Tuning a minibinder against an ArsR/SmtB family transcription factor

The target is an ArsR/SmtB family transcription factor from Pseudomonadota.

Target sequence: MLENQQLISFFKALASEKRQEILIQIFLDGESHSVSEVAERANIALSTASTHLTILKREKILVSEKKGKDVLYQGNRKYLANVFQALSERFSCC

Starting binder sequence: EEEEEEEEEEEEEEREAKKEMVKFAILFAKRLIKYYRRKGKGRELVETLEERVEKLVRDLKGSSGDESELERVVLKQAREVLPFFAKFFRVLL

The predicted pose of the binder on its target:
Amino acid sequence: MLENQQLISFFKALASEKRQEILIQIFLDGESHSVSEVAERANIALSTASTHLTILKREKILVSEKKGKDVLYQGNRKYLANVFQALSERFSCC
Amino acid sequence: EEEEEEEEEEEEEEREAKKEMVKFAILFAKRLIKYYRRKGKGRELVETLEERVEKLVRDLKGSSGDESELERVVLKQAREVLPFFAKFFRVLL
Repeated sequence: MLENQQLISFFKALASEKRQEILIQIFLDGESHSVSEVAERANIALSTASTHLTILKREKILVSEKKGKDVLYQGNRKYLANVFQALSERFSCC
Repeated sequence: EEEEEEEEEEEEEEREAKKEMVKFAILFAKRLIKYYRRKGKGRELVETLEERVEKLVRDLKGSSGDESELERVVLKQAREVLPFFAKFFRVLL
């Protein structure tokens, strides 16, 4: 279970308009995507895309895997589902 | 004395976390609704999510920054919106 400061950090990472756009427009297909693909599809600089993906990985919203010379990112759907389920249970009672 | 300060700090942190959680839920839900409408898919999902988000927004607008209203909104969000997101992320992300 995330502690309160970790939860604040988690939701601040998710609250960015650009990061929400990246998640919704690119990662909802359940597939892996490279930094360059994200940059192209989100119409942002490569370094900006890398920063956003690093932030999302730090919060475990995405996971990454190195395949050859590319780093591929993918949604961490089990973790996210578990976080939101746990928050629902934590705040639904009492 | 140090325990009282630590409890106040944790309560403030939890309140901040609740505010960030409510903010996320509204913003992300609105973006999801827009996305699925543009794709012409998920009509039932969009209608359900829109209804639940509109209730949260109305509850927040009816609040004058009252702390008890934040707790009420958080409770409704936890019961109605967070389970939706849990299922959503398990399947679609």

All structures and outcomes here are computed predictions, untested by experiment.

Does a binder with leucine in place of Ala17 and phenylalanine in place of Leu82 represent an improvement in predicted binding?

Result: No; it is about the same, and the starting design remains the running best. In the binder's first helix, Ala17 touches target Leu7, while leucine also reaches Ile8, Phe11 and Phe91. In the third helix, Phe82 meets target Phe84, Leu87 and Ser88, just as leucine does. The wider contact brings no evident gain.

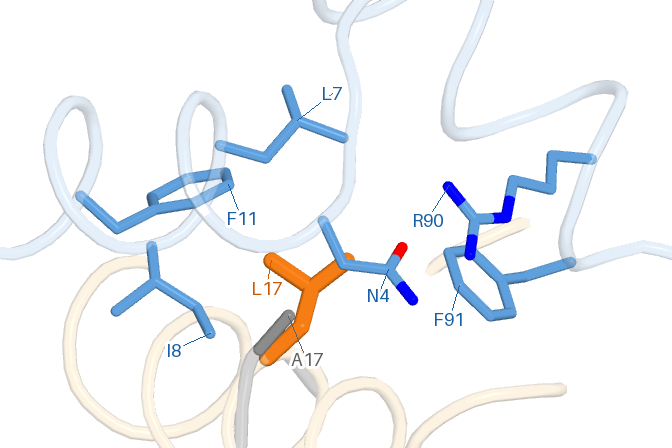
Leucine (orange) in place of Ala17 (gray), with target residues including Leu7, Ile8, Phe11 and Phe91 in blue. Here and below, any dashes link polar atoms that lie close in one sampled model; the text goes by what most predictions agree on, which may be fewer bonds.

Is complex formation favoured or disfavoured by tryptophan in place of Phe85 and tyrosine in place of Ala86?

Result: Strongly disfavoured, in the prediction. Both third-helix positions still touch target Phe84, and Tyr86 keeps target Gln85 while adding Ala81. Two enlarged neighbours may crowd this patch, though the contacts alone do not explain the drop.

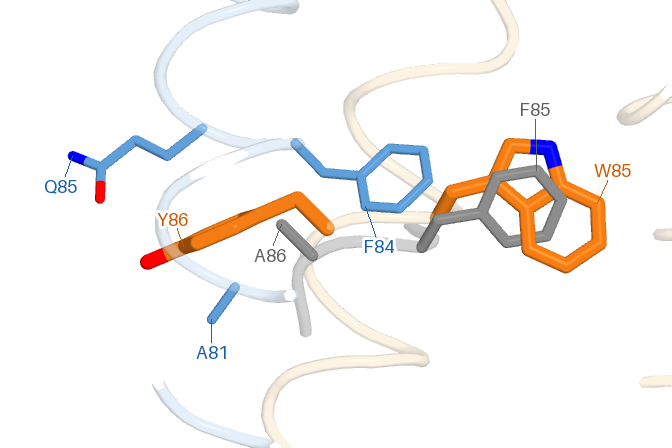
Tryptophan in place of Phe85 and tyrosine in place of Ala86, beside target Ala81, Phe84 and Gln85.

Do isoleucine in place of Glu20, valine in place of Leu75 and methionine in place of Phe85 enhance predicted affinity over the running best?

Result: No, it is diminished. Ile20 adds target Ile8 and Phe11 but removes a negative charge beside target Lys12. The shorter Val75 only grazes target Ser92, against which leucine rests, and Met85 meets target Phe84 without an aromatic ring. Any of these could outweigh the added contact.

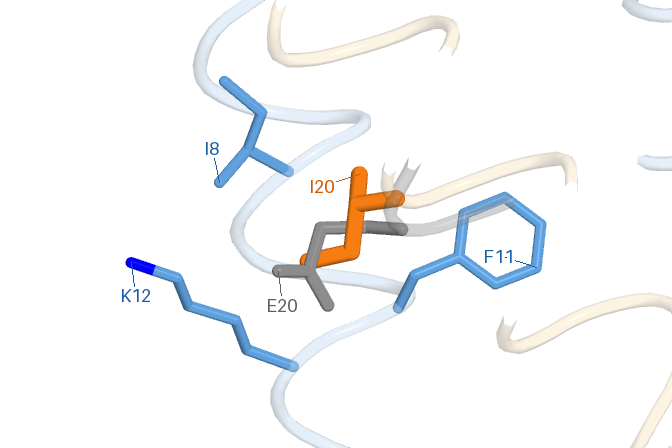
Isoleucine in place of Glu20, beside target Ile8, Phe11 and Lys12.

Does histidine in place of both Glu13 and Arg31 improve predicted binding?

Result: No, a regression. His13 preserves the hydrogen bond to target Gln5. Farther along the first helix, Arg31 forms a salt bridge with target Glu17 and a hydrogen bond to Gln20; histidine trades these for a hydrogen bond to Glu17. Losing the charge pair is a plausible cause.

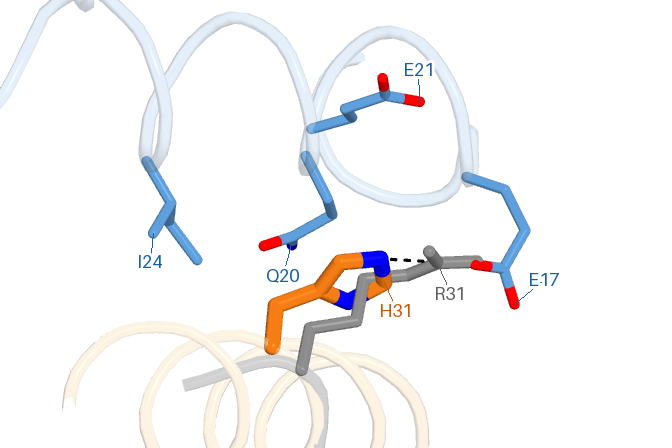
Histidine in place of Arg31, among target Glu17, Gln20, Glu21 and Ile24.

Is complex formation favoured or disfavoured by leucine in place of Ala17, alanine in place of Lys55 and arginine in place of Lys76?

Result: Favoured, as modelled, and all three substitutions enter the running best. Leu17 again extends beyond target Leu7 to Ile8, Phe11 and Phe91, a hydrophobic cluster suited to its larger nonpolar side chain. Binder positions 55 and 76, in the second and third helices, make no lasting target contact before or after. Leu17 is the tempting explanation, but it is not isolated here, and its earlier pairing gives no gain.

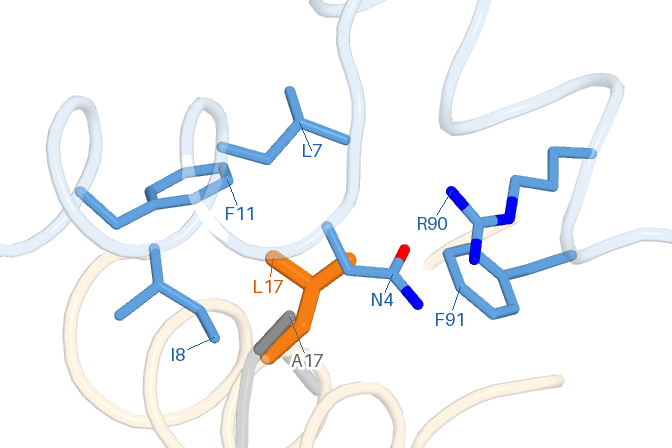
Leucine in place of Ala17, near target Leu7, Ile8, Phe11 and Phe91.

Does the variant with glycine in place of Glu8 and histidine in place of Tyr35 show enhanced affinity?

Result: No, predicted affinity is comparable, and neither substitution is kept. Binder position 8 has no consistent target partner either way. His35 keeps target Ile24 but gives up tyrosine's contact with Leu28, a loss that appears tolerable.

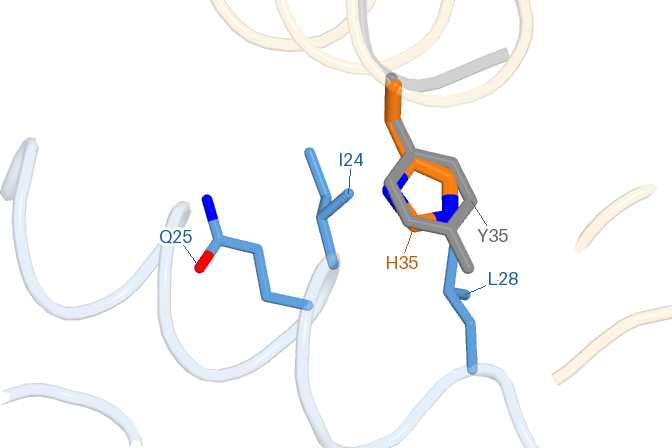
Histidine in place of Tyr35, beside target Ile24, Gln25 and Leu28.

Do isoleucine in place of Leu17 and leucine in place of Met21 improve predicted binding?

Result: No, a regression. Ile17 picks up target Asn4 but loses Phe11, while Leu21 keeps methionine's partners, target Phe11 and Phe91. Binder Ala78 and Arg79 lose their hydrogen bonds to target Ser92. All the exchanged side chains are hydrophobic, so shape probably matters here.

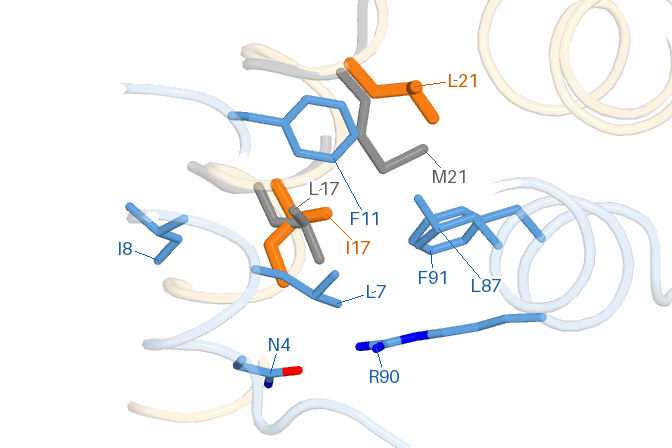
Isoleucine in place of Leu17 and leucine in place of Met21, near target Asn4, Leu7, Ile8, Phe11 and Phe91.

Is complex formation favoured or disfavoured by methionine in place of both Phe24 and Ala86?

Result: It is predicted to be heavily disfavoured. From the first helix, Phe24 spans target Phe11, Leu14 and Phe84; methionine gains Ala15 but loses Phe84. Met86 retains target Phe84 and exchanges Gln85 for Cys94. Binder Glu14 and Leu17 also lose target Phe91. The missing ring, the added bulk at position 86, or both may disturb the fit.

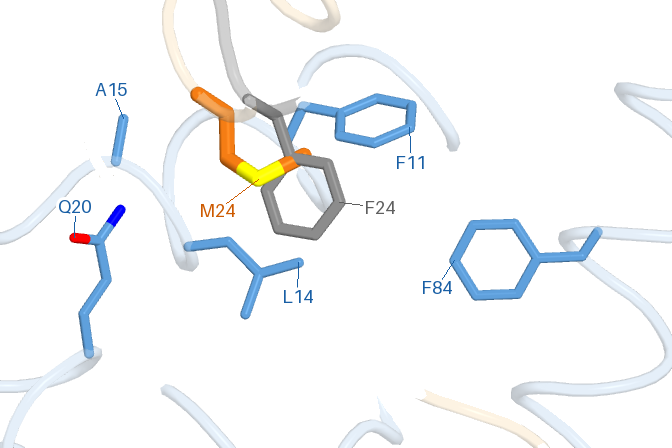
Methionine in place of Phe24, among target Phe11, Leu14, Ala15 and Phe84.

Do tyrosine in place of Met21 and serine in place of Phe28 enhance affinity over the running best?

Result: No, computed affinity is greatly diminished. Small, polar Ser28 hardly reaches target Gln20 and Ile24, which the phenylalanine ring covers. Tyr21 adds target Leu87, but binder Glu14 and Leu17 lose target Phe91, and the salt bridge from Glu14 to target Arg90 breaks. The pair may leave one site empty and overfill another.

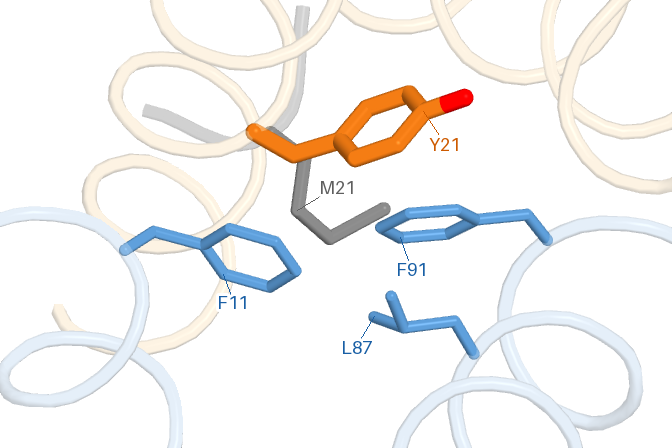
Tyrosine in place of Met21, beside target Phe11, Leu87 and Phe91.

Do histidine in place of Arg31 and threonine in place of Phe85 improve predicted binding?

Result: No, a regression. His31 gains contact with target Glu21 and Gln25 but again forfeits the salt bridge to Glu17. Thr85 still touches target Phe84, though with less nonpolar surface to offer, and binder Leu82 loses that same partner. Either substitution could be responsible.

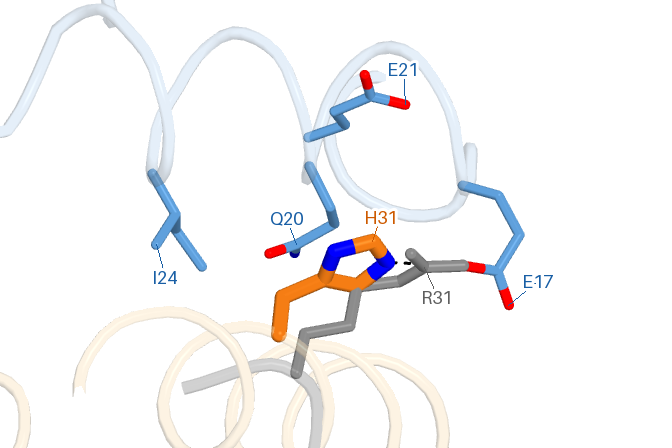
Histidine in place of Arg31, near target Glu17, Gln20, Glu21 and Ile24.

Is complex formation favoured or disfavoured by leucine in place of Met21, methionine in place of Phe24 and phenylalanine in place of Leu82?

Result: Strongly disfavoured, as modelled. All three positions keep their target partners, so their contacts do not explain the fall. Elsewhere, binder Ala78 loses its backbone hydrogen bond to target Ser92. A flexible methionine may touch the same residues as Phe24 without filling the space as well.

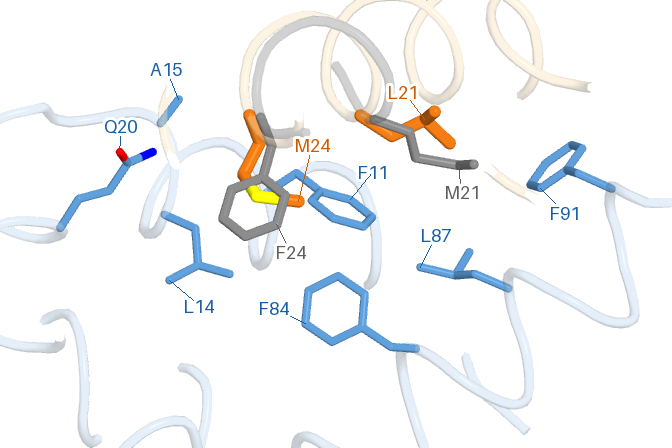
Leucine in place of Met21 and methionine in place of Phe24, near target Phe11, Leu14, Phe84 and Phe91.

Does the variant with leucine in place of Met21, methionine in place of Phe24 and lysine in place of Arg79 show enhanced affinity?

Result: No, predicted affinity is diminished. Met24 adds target Ala15, but Leu21 loses target Phe91, as do binder Glu14, Leu17 and Val74. Lys79 touches Phe91 but lacks arginine's hydrogen bond to the backbone of target Ser92. This rearranged packing may be less snug.

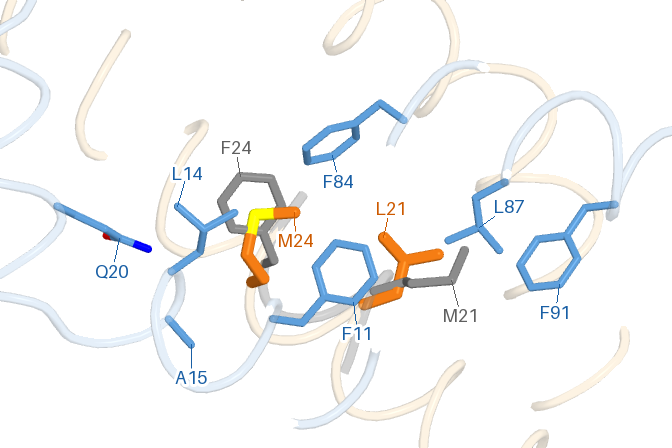
Leucine in place of Met21 and methionine in place of Phe24, among target Phe11, Leu14, Ala15, Phe84 and Phe91.

Do phenylalanine in place of Glu14, serine in place of Ala78 and asparagine in place of Val91 improve predicted binding?

Result: No, a regression. Phe14 retains target Phe91 but cannot form glutamate's salt bridge with target Arg90, a possible cause. Ser78 reproduces alanine's contacts. Near the binder's end, Asn91 gives up valine's faint contact with target Arg77, and Leu93 loses target Phe27, Leu28 and Gly75, which may also contribute.

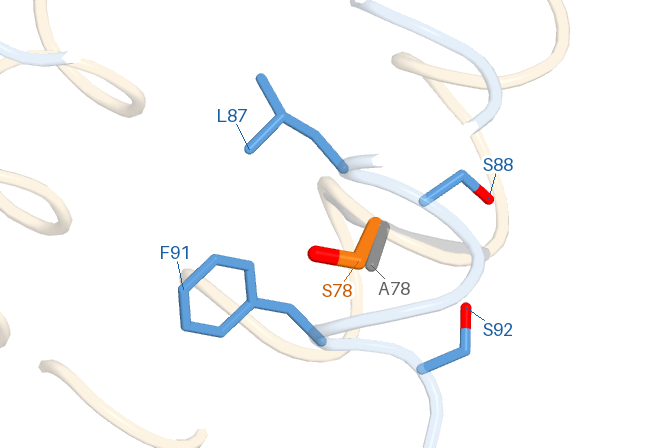
Serine in place of Ala78, beside target Leu87, Ser88, Phe91 and Ser92.

Is complex formation favoured or disfavoured by leucine in place of Phe24, histidine in place of Tyr35 and glutamate in place of Phe85?

Result: Heavily disfavoured, in the prediction. Leu24 and Glu85 both lose target Phe84, whose nonpolar ring is a poor partner for a charged side chain. His35 again loses target Leu28. Since that substitution appears tolerable in an earlier trial, uncovering Phe84 is the likelier cause.

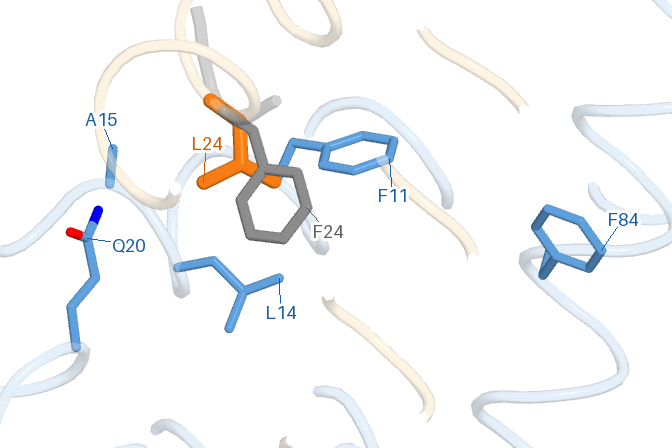
Leucine in place of Phe24, near target Phe11, Leu14 and Phe84.

Do glutamate in place of Arg38, asparagine in place of Leu75 and methionine in place of Phe85 enhance affinity over the running best?

Result: No, modelled affinity is sharply diminished. Glu38 loses arginine's glancing contact with target Gln25. Asn75 replaces leucine's packing with hydrogen bonds to the backbone of target Ser92 and Cys93, while binder Ala78 and Arg79 lose theirs to Ser92. Met85 still meets target Phe84. The new bonds may not repay the lost ones and the missing ring.

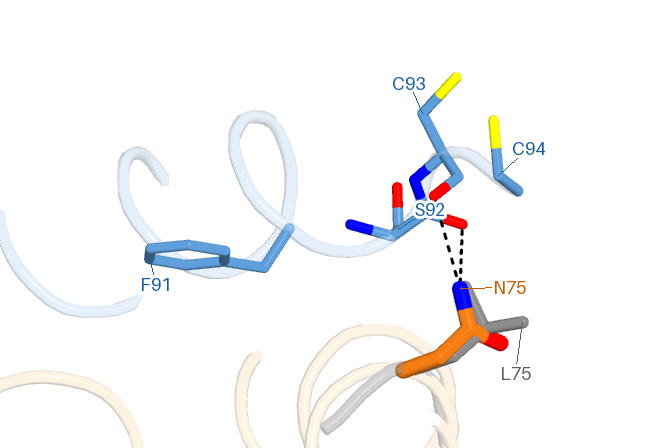
Asparagine in place of Leu75, beside target Phe91, Ser92, Cys93 and Cys94.

Do phenylalanine in place of Leu82 and alanine in place of Leu93 improve predicted binding?

Result: Yes, an improvement, and both enter the running best. Phe82 keeps target Phe84, Leu87 and Ser88 and now reaches Phe11, plausibly tightening the aromatic cluster. The terminal Ala93 largely surrenders leucine's contacts with target Phe27, Leu28, Gly75 and Leu80, while binder Phe28 gains target Leu23 and Phe84. Earlier variants containing Phe82 bring no gain, so the benefit may depend on the combination or on the smaller terminal residue.

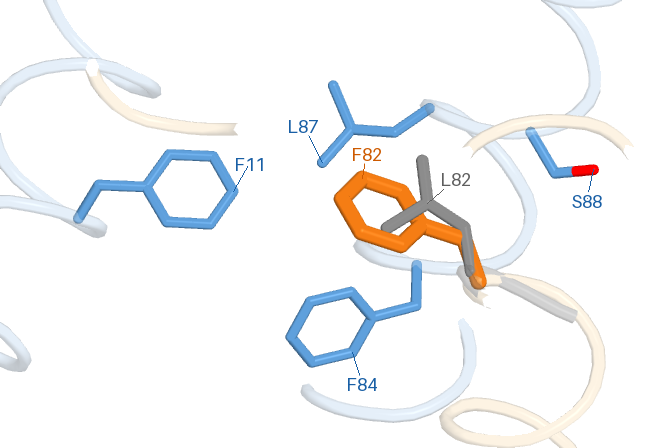
Phenylalanine in place of Leu82, among target Phe11, Phe84, Leu87 and Ser88.

Is complex formation favoured or disfavoured by leucine in place of Met21 and lysine in place of Arg79?

Result: Disfavoured, as computed. Leu21 keeps target Phe11, Leu87 and Phe91, but binder Leu17 and Glu20 lose Phe11. Lys79 rests against target Ser92 without arginine's hydrogen bond. Leucine's branching, the missing bond, or both could account for the decline.

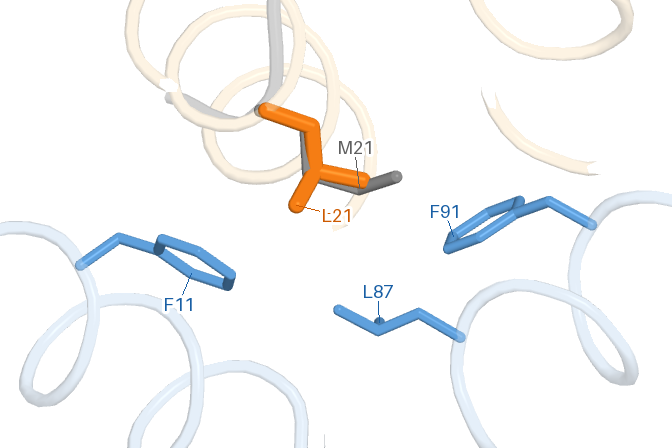
Leucine in place of Met21, beside target Phe11, Leu87 and Phe91.

The overall best design carries Leu17, Ala55, Arg76, Phe82 and Ala93. It is predicted to bind far better than the starting design, with a confidently modelled interface.

Final binder sequence: EEEEEEEEEEEEEERELKKEMVKFAILFAKRLIKYYRRKGKGRELVETLEERVEALVRDLKGSSGDESELERVVLRQAREVFPFFAKFFRVLA

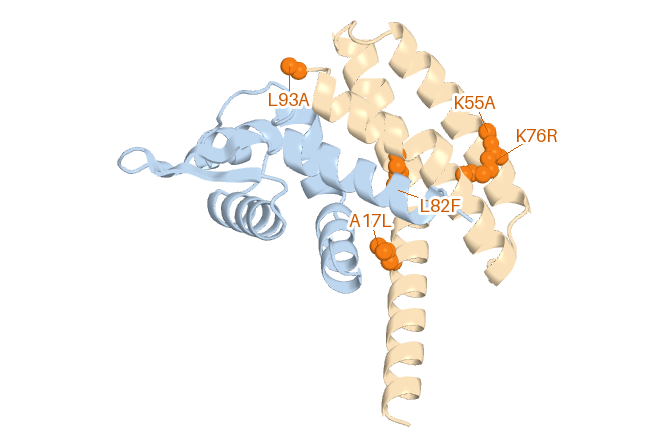
The final complex, with the target in pale blue, the binder in pale orange and side chains that differ from the start as orange spheres.

The predictions favour a binder whose first and third helices cover the hydrophobic surface around target Phe11, Phe84 and Phe91. The best combination has leucine at binder positions 17 and 75, unbranched methionine at 21, phenylalanine at 24, 28, 82 and 85, and a small alanine at 86. Around this core, the predictions favour keeping binder Glu14 paired with target Arg90, binder Arg31 paired with target Glu17, and binder Arg79 bonded to the backbone of target Ser92. A large side chain at binder position 93 appears unnecessary.

The predictions argue against removing the rings at binder positions 24, 28 and 85, enlarging 86, putting leucine or tyrosine at 21, and breaking those polar links. Because every trial combines substitutions, these preferences are inferences, best supported at positions 21, 24 and 85, where every variant carrying a replacement fares worse.